# Side-chain changes in a minibinder against a PIN domain protein

The target is a PIN domain-containing protein from Thermococcaceae.

Target sequence: MIVVDASVLVRVLLKEPGWEEIEIDSSTATLDYAFVEGTNAIWKAIRRGRATEEAGRNLITVLKLIGEGMLTFEAQNFFERGLEIALGENITIYDALYIALAEALKADFLTADEKQYLAAKNYVNARLLR

Starting binder sequence: RRRRFRNVEDLDEDDIERASRIADIIRRVLDAVEFFAENLDDSEEGREAGEELIELLDRLLEAIREGDDDAAAEVLREIDRLMDRVRERARRRQ

Predicted starting complex, target first:
């Protein structure tokens, strides 16, 4: 089992370099909050002229489909441990919650964000997508 | 239905099997969305195809949420047929 954060989902959703190597399947888990972050990434892509509004509407449906193809956990169940990690690593609660999930599942953690990776490797077996 | 889990004990074999079946669909749909983003124009026919795609993707999501594998497969075939119509139109226009 592997936990992914929003940076990994966004790479797949927007077909960013390396997206082909990412497998989302029944062994992939994340937080419900990841899909809010994914929606925000679609908004950024439209604002920056990298997608049309019509493409963005279709990408929202794809994001929902991605959510159906993986295991999703409620972020609120990890608030206490997430806060401890956020304080210990001086990172946001948003980032720490993914680490807390991976820790609770005894899962590996995959991220495309180097700062997230550096914090996560102190708690779980973390991997950084390049 | 959308599955939210509080912890690992909430998972069952049906949840895991369902997620596995959806993974291949995700890759097909990403390829389709990219195709339409690159190949639809702003003509009336292009706009109609774009609206049809939106409806097909919404139907696909609903079929997947209901666990209706036959309906999902039919929608995917309809998406493929729409892609073929867009390709054929592009050839005729030059």
């Amino acid at each position: 089992m592997i936990v992914v954060d929003a940076s990994v989902l966004v790479r797949v959703l927007l077909k960013e370099p390396g997206w082909e190597e990412i497998e989302i399947d029944s062994s992939t888990a994340t937080l419900d909050y990841a899909f809010v972050e994914g929606t925000n990434a679609i908004w950024k892509a439209i604002r920056r002229g990298r997608a049309t509004e019509e493409a963005g509407r279709n990408l929202i449906t794809v994001l929902k489909l991605i959510g159906e193809g993986m295991l999703t956990f409620e972020a609120q169940n990890f608030f206490e441990r997430g806060l401890e990690i956020a304080l210990g690593e001086n990172i946001t609660i948003y980032d720490a919650l993914y680490i807390a999930l991976a820790e609770a599942l005894k899962a590996d953690f995959l991220t495309a964000d180097e700062k997230q990776y550096l914090a996560a490797k102190n708690y779980v077996n973390a991997r950084l997508l390049r | 239905r959308r599955r939210r889990f509080r912890n690992v004990e909430d998972l069952d074999e049906d949840d895991i099997e369902r997620a596995s079946r959806i993974a291949d669909i995700i890759r097909r749909v990403l390829d389709a969305v990219e195709f339409f983003a690159e190949n639809l124009d702003d003509s009336e026919e292009g706009r109609e195809a774009g609206e049809e795609l939106i409806e097909l993707l919404d139907r696909l999501l609903e079929a997947i949420r209901e666990g209706d594998d036959d309906a999902a497969a039919e929608v995917l075939r309809e998406i493929d047929r729409l892609m073929d119509r867009v390709r054929e139109r592009a050839r005729r226009r030059q």

All structures and binding effects described here are computed predictions, and none has been measured.

## R27A

Arg27, in the binder's first helix, only grazes target Ile22 and Glu23. Changing it to alanine has a neutral predicted effect, so the starting sequence remains the working design. Ala27 makes no lasting contact with the target, which suggests that the long, charged side chain contributes little here.

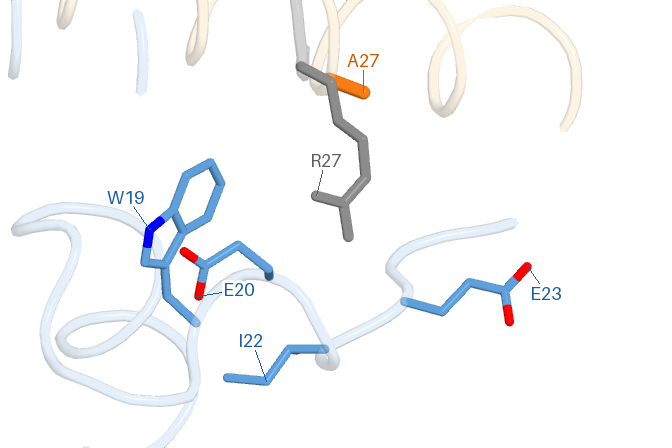
R27A, with the old side chain in gray, the new one in orange, and target Trp19, Glu20, Ile22 and Glu23 in blue. Throughout, dashed lines are the polar contacts of just the one model drawn; a bond that most other predictions lack is treated as absent in the text.

## L61M

Methionine replaces Leu61, which projects from the binder's second helix onto target Thr61, Lys64 and Leu65. The mutant scores far below the working design and is discarded. It cannot be placed reliably on the target, so its contacts are unknown. Both residues are hydrophobic, hinting that the branched shape of leucine matters at this site.

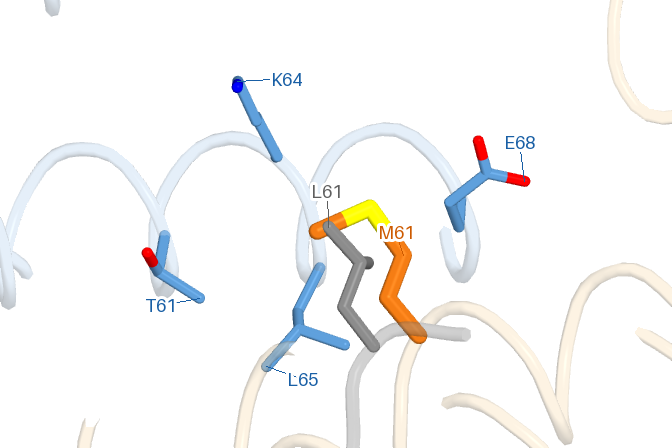
L61M beside target Thr61, Lys64, Leu65 and Glu68.

## I64V

Binder Ile64, in the second helix, rests against target Glu68 and is shortened to valine. The predicted effect is positive, and the change enters the working design. Val64 touches target Leu65 as well as Glu68, although binder Ile16 leaves target Ser26 and binder Asp58 loses its salt bridge to target Arg57. The smaller side chain may let the helix settle more comfortably against the target.

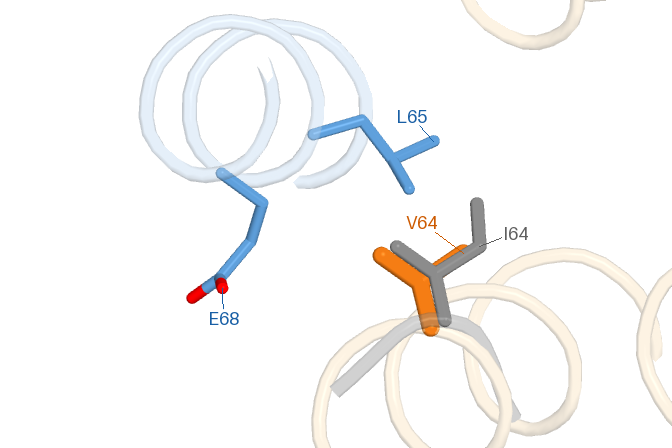
I64V with target Leu65 and Glu68.

## E34K

This change reverses the charge of Glu34, a first-helix binder residue that lies against target Lys15 and forms a salt bridge with it. The mutant scores below the working design and is dropped. Lys34 contacts target Trp19 instead, and the binder also loses the salt bridge from Asp31 to target Lys15 and the contact of Val33 with target Asn58. Placing a positive charge near the target's lysine probably disrupts the pairing in this area.

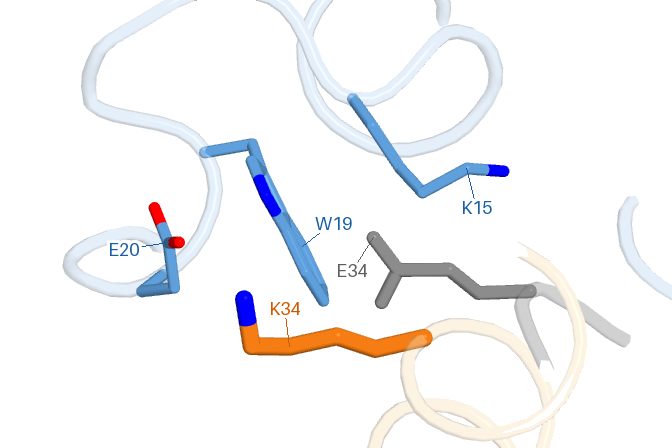
E34K near target Lys15, Trp19 and Glu20.

## R27M

Binder Arg27, which has no persistent target contact in the working design, becomes methionine. The mutant scores about level and is not kept. Met27 brushes target Trp19, while binder Ala23 loses contact with target Asp25. As with alanine, the position seems too peripheral to matter much.

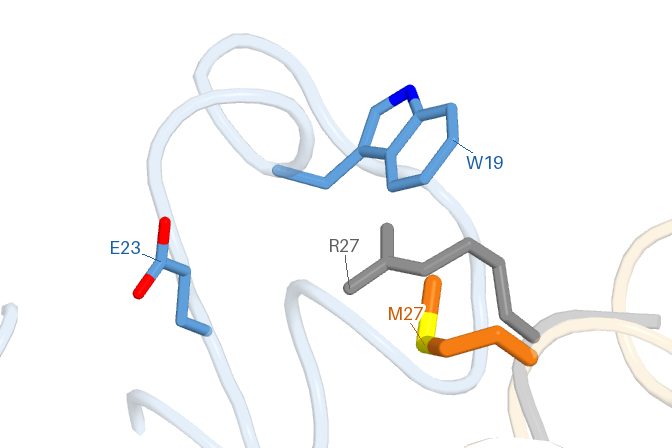
R27M with target Trp19 and Glu23.

## F5P

Proline replaces Phe5 in the binder's N-terminal loop. The phenylalanine lies on Leu71 and Phe73 of a target strand, and its backbone hydrogen-bonds to the backbone of target Thr72 and Glu74. The predicted effect is neutral, and Phe5 stays. Pro5 retains only a faint contact with target Glu74, and binder Arg4 leaves target Asp32. The contacts do not explain why these losses are tolerated, though the loop may have alternative ways to lie.

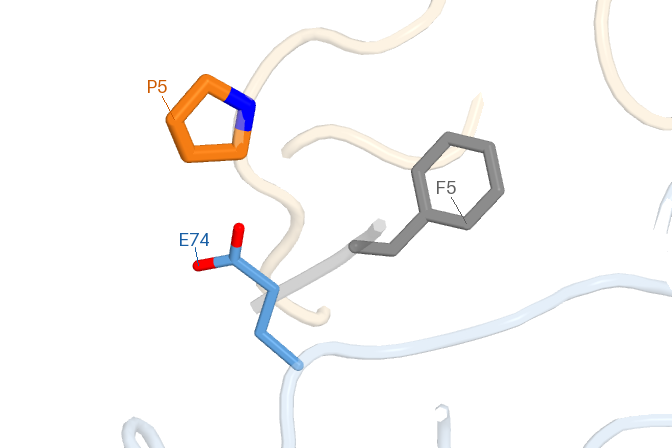
F5P near target Glu74, with the old binder superimposed on the new pose.

## L61Q

Binder Leu61, seated against target Thr61, Lys64 and Leu65, is changed to polar glutamine. The predicted effect is strongly negative, so leucine is retained. Gln61 still reaches target Thr61 and Lys64 but misses Leu65. Binder Ile54 gains a contact with target Glu54, while the binder's loop loses contacts with target Asp32, Leu71 and Thr72. Together with L61M, this suggests that the site needs both the shape and the nonpolar character of leucine.

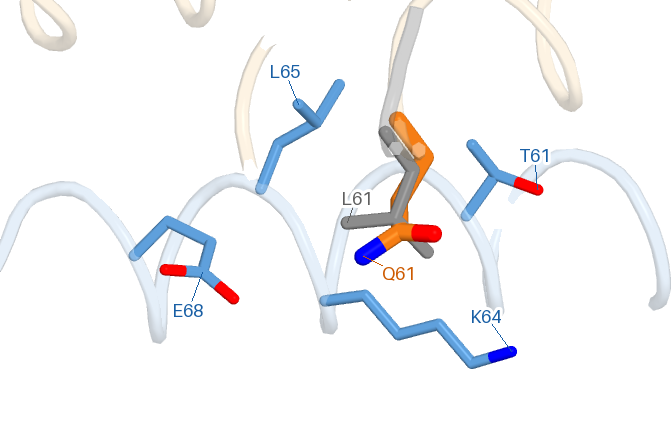
L61Q beside target Thr61, Lys64, Leu65 and Glu68.

## L53I

Leu53, in the binder's second helix, contacts target Asn58 and is exchanged for its isomer, isoleucine. The mutant scores on a par with the working design, which is left as it is. Ile53 only skims target Asn58, but binder Asp58 regains its salt bridge to target Arg57 and hydrogen-bonds to target Thr61. The loss and the gains may cancel.

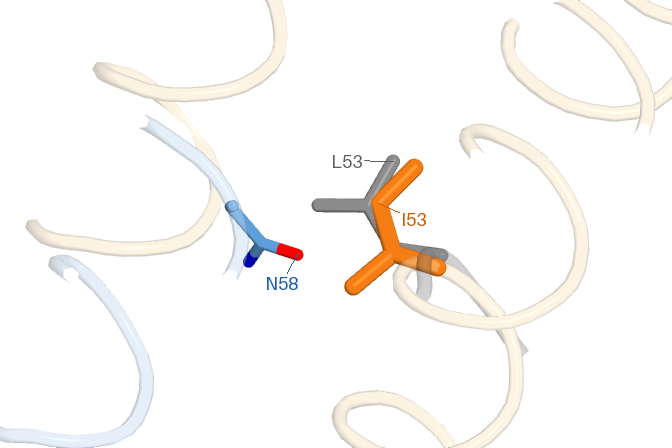
L53I with target Asn58.

## L11I, L53P, L60F and L61A

Four binder leucines change together. Leu11 in the loop touches target Leu71. In the second helix, Leu53 meets target Asn58, Leu60 grazes target Leu65, and Leu61 contacts target Thr61, Lys64 and Leu65. Scoring far below the working design, the mutant is rejected. No dependable model of its complex emerges. Proline could distort the helix and alanine removes most of the sensitive Leu61 side chain, but no single change can be assigned the blame.

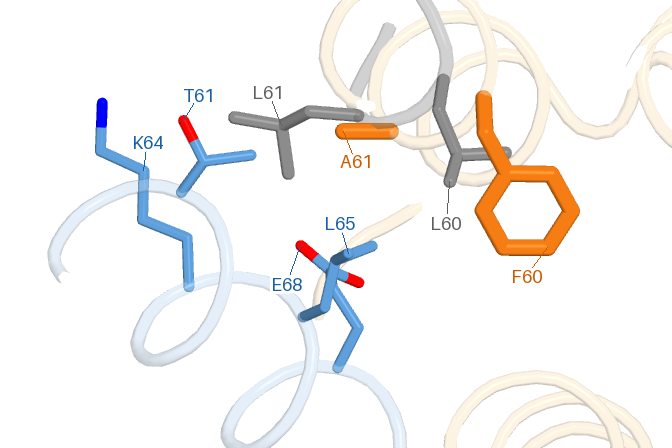
L61A and L60F with target Thr61, Lys64, Leu65 and Glu68.

## A19S

Serine adds a hydroxyl to binder Ala19, a first-helix residue that sits against target Ser26 and Gly69. This mutant scores above the working design and replaces it. Ser19 forms a hydrogen bond with target Ser26 through backbone, while contacts from binder Arg4 to target Asp32 and from binder Ala23 to target Asp25 disappear. A small polar residue plausibly suits this polar target loop.

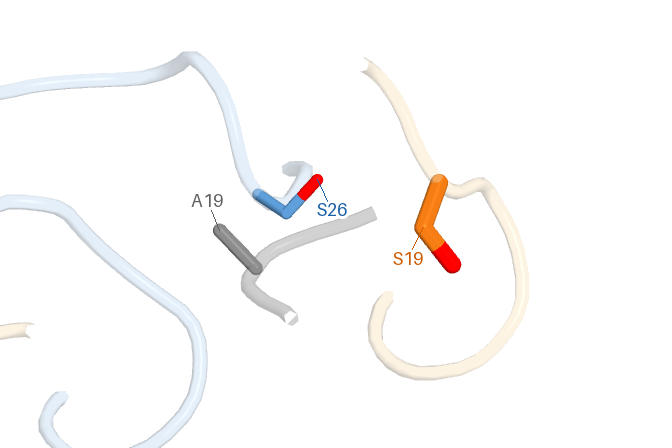
A19S beside target Ser26, with the old binder overlaid on the new pose.

## I26V

Ile26, in the binder's first helix, touches target Ile66 and is trimmed to valine. The predicted effect is positive, and the change is carried forward. Val26 contacts both Leu65 and Ile66 of the target. Binder Ser19 gains target Asp25 and binder Leu53 gains target Asn58, while binder Val8 shifts from target Leu105 to Met1 and binder Val29 leaves target Leu65. As at binder position 64, a smaller branched residue appears to fit this hydrophobic stretch better.

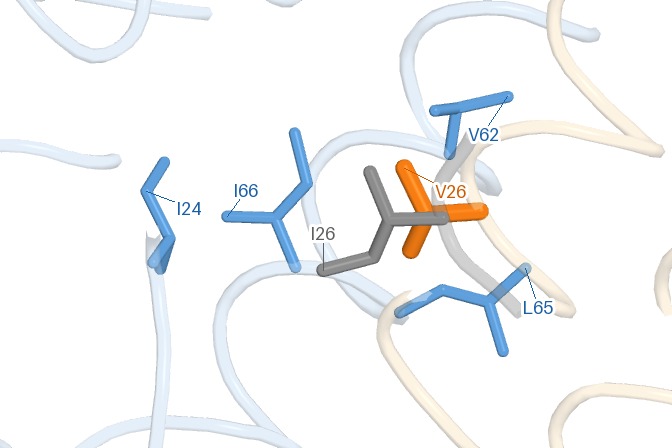
I26V among target Ile24, Val62, Leu65 and Ile66.

## R3K, R4Y, A37S and L40M

In the binder's N-terminal loop, Arg3 has no stable partner and Arg4 brushes target Thr72. Farther along, helical Ala37 and loop residue Leu40 lightly touch target Ala55 and Glu54, respectively. Changing all four has a negative predicted effect, and none is kept. Lys3 makes a backbone hydrogen bond with target Thr72, and Tyr4 lies against target Asp32, Thr72 and Glu74, while Ser37 and Met40 keep the same faint contacts. The added contacts leave the decline unexplained.

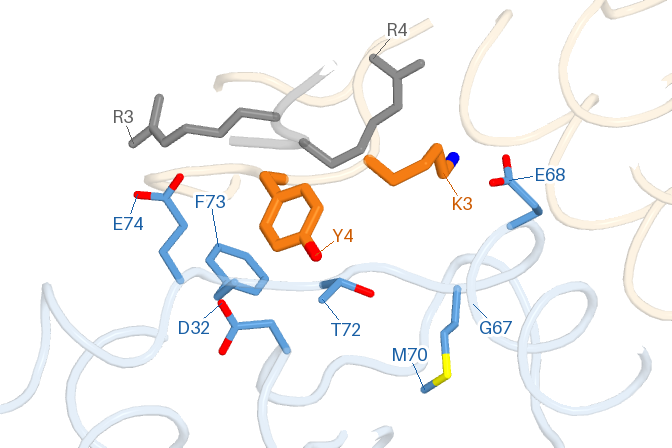
R3K and R4Y near target Asp32, Thr72, Phe73 and Glu74, with the old binder superimposed on the new pose.

## I22V

Valine replaces binder Ile22, which extends from the first helix to target Glu68 and Gly69. The mutant scores below the working design and is set aside. Val22 keeps the same partners, binder Val29 regains target Leu65, and binder Arg6 loses target Leu71. The shorter side chain may fill the space less well, but the contacts show no clear cause.

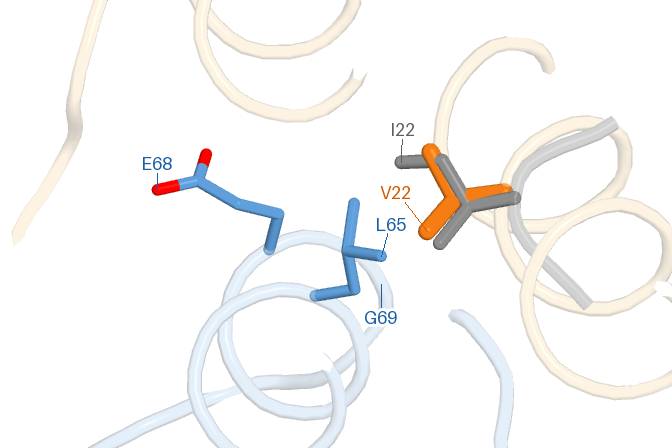
I22V with target Leu65, Glu68 and Gly69.

## R1H, R6Y, V8L and V64Q

Three of these changes fall in the binder's loop, where Arg1 grazes target Glu68, Arg6 contacts target Leu71 and Val8 contacts target Met1. The fourth replaces Val64, which rests on target Leu65 and Glu68. The predicted effect is large and negative, leaving the working design unchanged.

His1 has no lasting contact, Tyr6 meets target Leu71 and Phe73 and pairs its backbone with Thr72, and Leu8 reaches target Leu105. Gln64 keeps target Leu65 but loses Glu68. Because the loop stays well engaged, the longer, polar residue at binder position 64 is a plausible cause, although it is not tested alone.

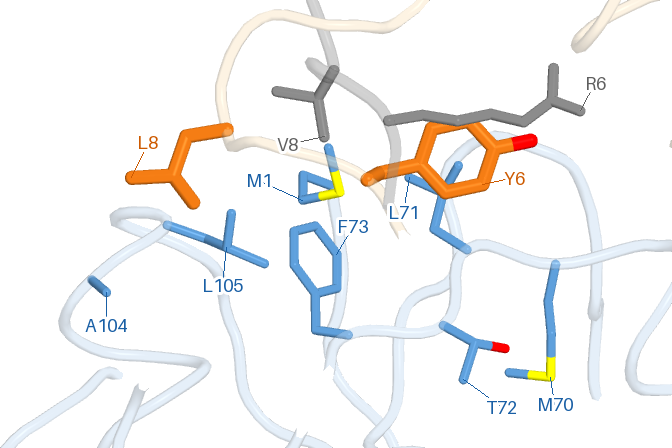
R6Y and V8L near target Met1, Leu71, Thr72, Phe73 and Leu105.

## R2M

Binder Arg2, a loop residue without a regular target partner, becomes methionine. The predicted effect is negligible, and arginine stays. Met2 makes only glancing contact with target Asn77, probably too little to matter.

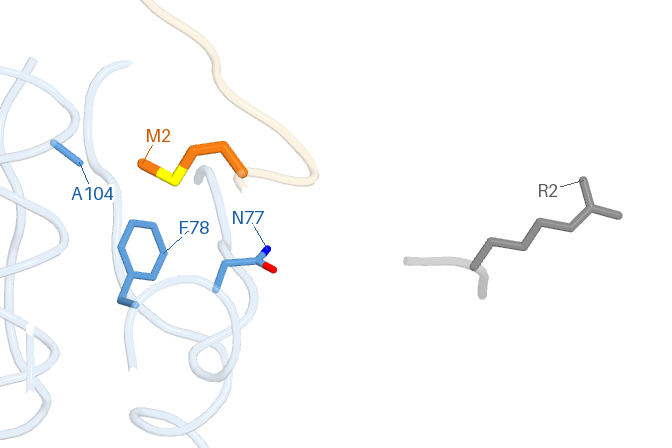
R2M near target Asn77, Phe78 and Ala104, with the old binder overlaid on the new pose.

## L11V, D12T, I22V and A23L

In the binder's loop, Leu11 now touches target Ser26 and Asp12 has no consistent contact. In its first helix, Ile22 lies against target Glu68 and Gly69, and Ala23 just reaches target Ile24. The mutant scores above the working design, and all four changes are adopted.

Val11 contacts target Leu71, Thr12 remains free of the target, and Val22 keeps its partners. Leu23 spreads across target Ile24, Asp25 and Gly69. The loop also rearranges, with binder Phe5 regaining target Leu71 and its backbone hydrogen bond to Thr72. Leu23 may fill space that alanine leaves empty, but this mutant does not separate the changes. Since I22V alone is unfavorable, its companions apparently offset or remove its cost.

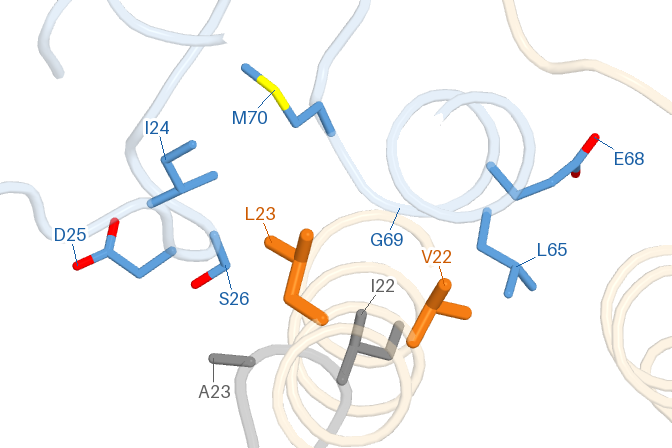
I22V and A23L with target Ile24, Asp25, Glu68 and Gly69.

## R4Q, R18L, L23K and E34I

Binder Arg4 now contacts target Asp32, Thr72 and Glu74. In the first helix, Arg18 forms a salt bridge with target Glu68 and hydrogen-bonds to its backbone, Leu23 covers target Ile24, Asp25 and Gly69, and Glu34 pairs with target Lys15. With all four changed, the mutant scores far below the working design and is discarded.

Gln4 keeps only target Thr72, and Leu18 merely brushes target Ser26. Lys23 trades the leucine's packing for a salt bridge to target Glu23, and Ile34 touches target Lys15 without matching its charge. The lost packing and the loss of the original salt bridges could both contribute.

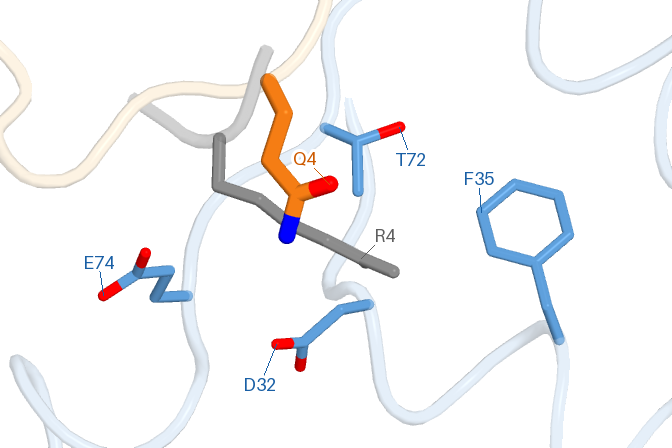
R4Q with target Asp32, Phe35, Thr72 and Glu74.

## L23S

Binder Leu23, in contact with target Ile24, Asp25 and Gly69, is changed on its own to serine. The predicted effect is strongly negative, and leucine stays. Ser23 reaches only target Asp25. Although new hydrogen bonds form elsewhere, binder Ser19, Leu30 and Val33 lose contacts with target Gly69, Lys15 and Asn58, respectively. This supports the inference that nonpolar bulk at binder position 23 helps seat the first helix.

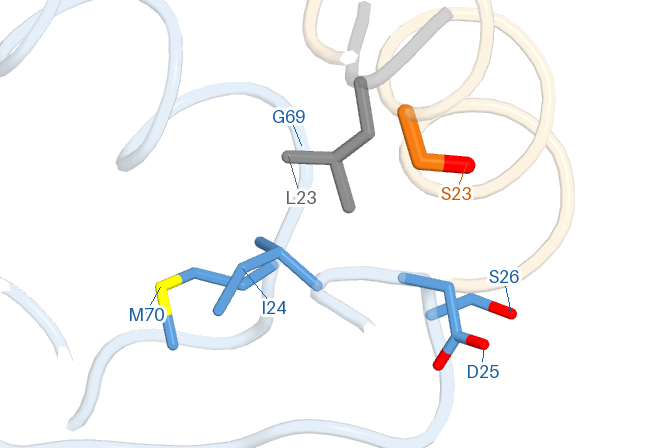
L23S beside target Ile24, Asp25, Ser26, Gly69 and Met70.

## The final design

The best design carries L11V, D12T, A19S, I22V, A23L, I26V and I64V. It scores far above the starting binder, and its interface is predicted with confidence.

Final binder sequence: RRRRFRNVEDVTEDDIERSSRVLDIVRRVLDAVEFFAENLDDSEEGREAGEELIELLDRLLEAVREGDDDAAAEVLREIDRLMDRVRERARRRQ

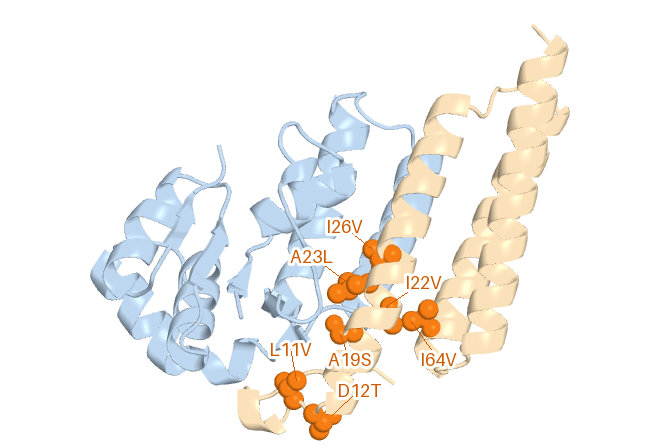
The final complex, with the target in pale blue, the binder in pale orange and side chains that differ from the start as orange spheres.

## What the predictions favor

The predictions favor closely fitted nonpolar side chains against the target helix spanning Thr61 to Gly69. On the binder, these are leucine at 61, valine at 26 and 64, and leucine at 23, which also reaches the target loop at Ile24 and Asp25. Size needs judging site by site, since trimming isoleucine to valine helps at binder positions 26 and 64 but, alone, hurts at 22.

Around this core, the models favor a small polar serine at binder position 19 and an acidic Glu34 facing target Lys15. Binder Arg18 and Arg65 pair with target Glu68, though neither is tested alone. The binder's N-terminal loop lies along the target strand from Leu71 to Phe73, but its contacts are a poor guide to outcome, and binder positions 2, 5 and 27 tolerate the changes tried.

The changes to avoid in the binder are methionine or glutamine at 61, serine at 23 and lysine at 34. Glutamine at 64, lysine at 23 and proline within the second helix are also suspect, although they appear only in combined mutants.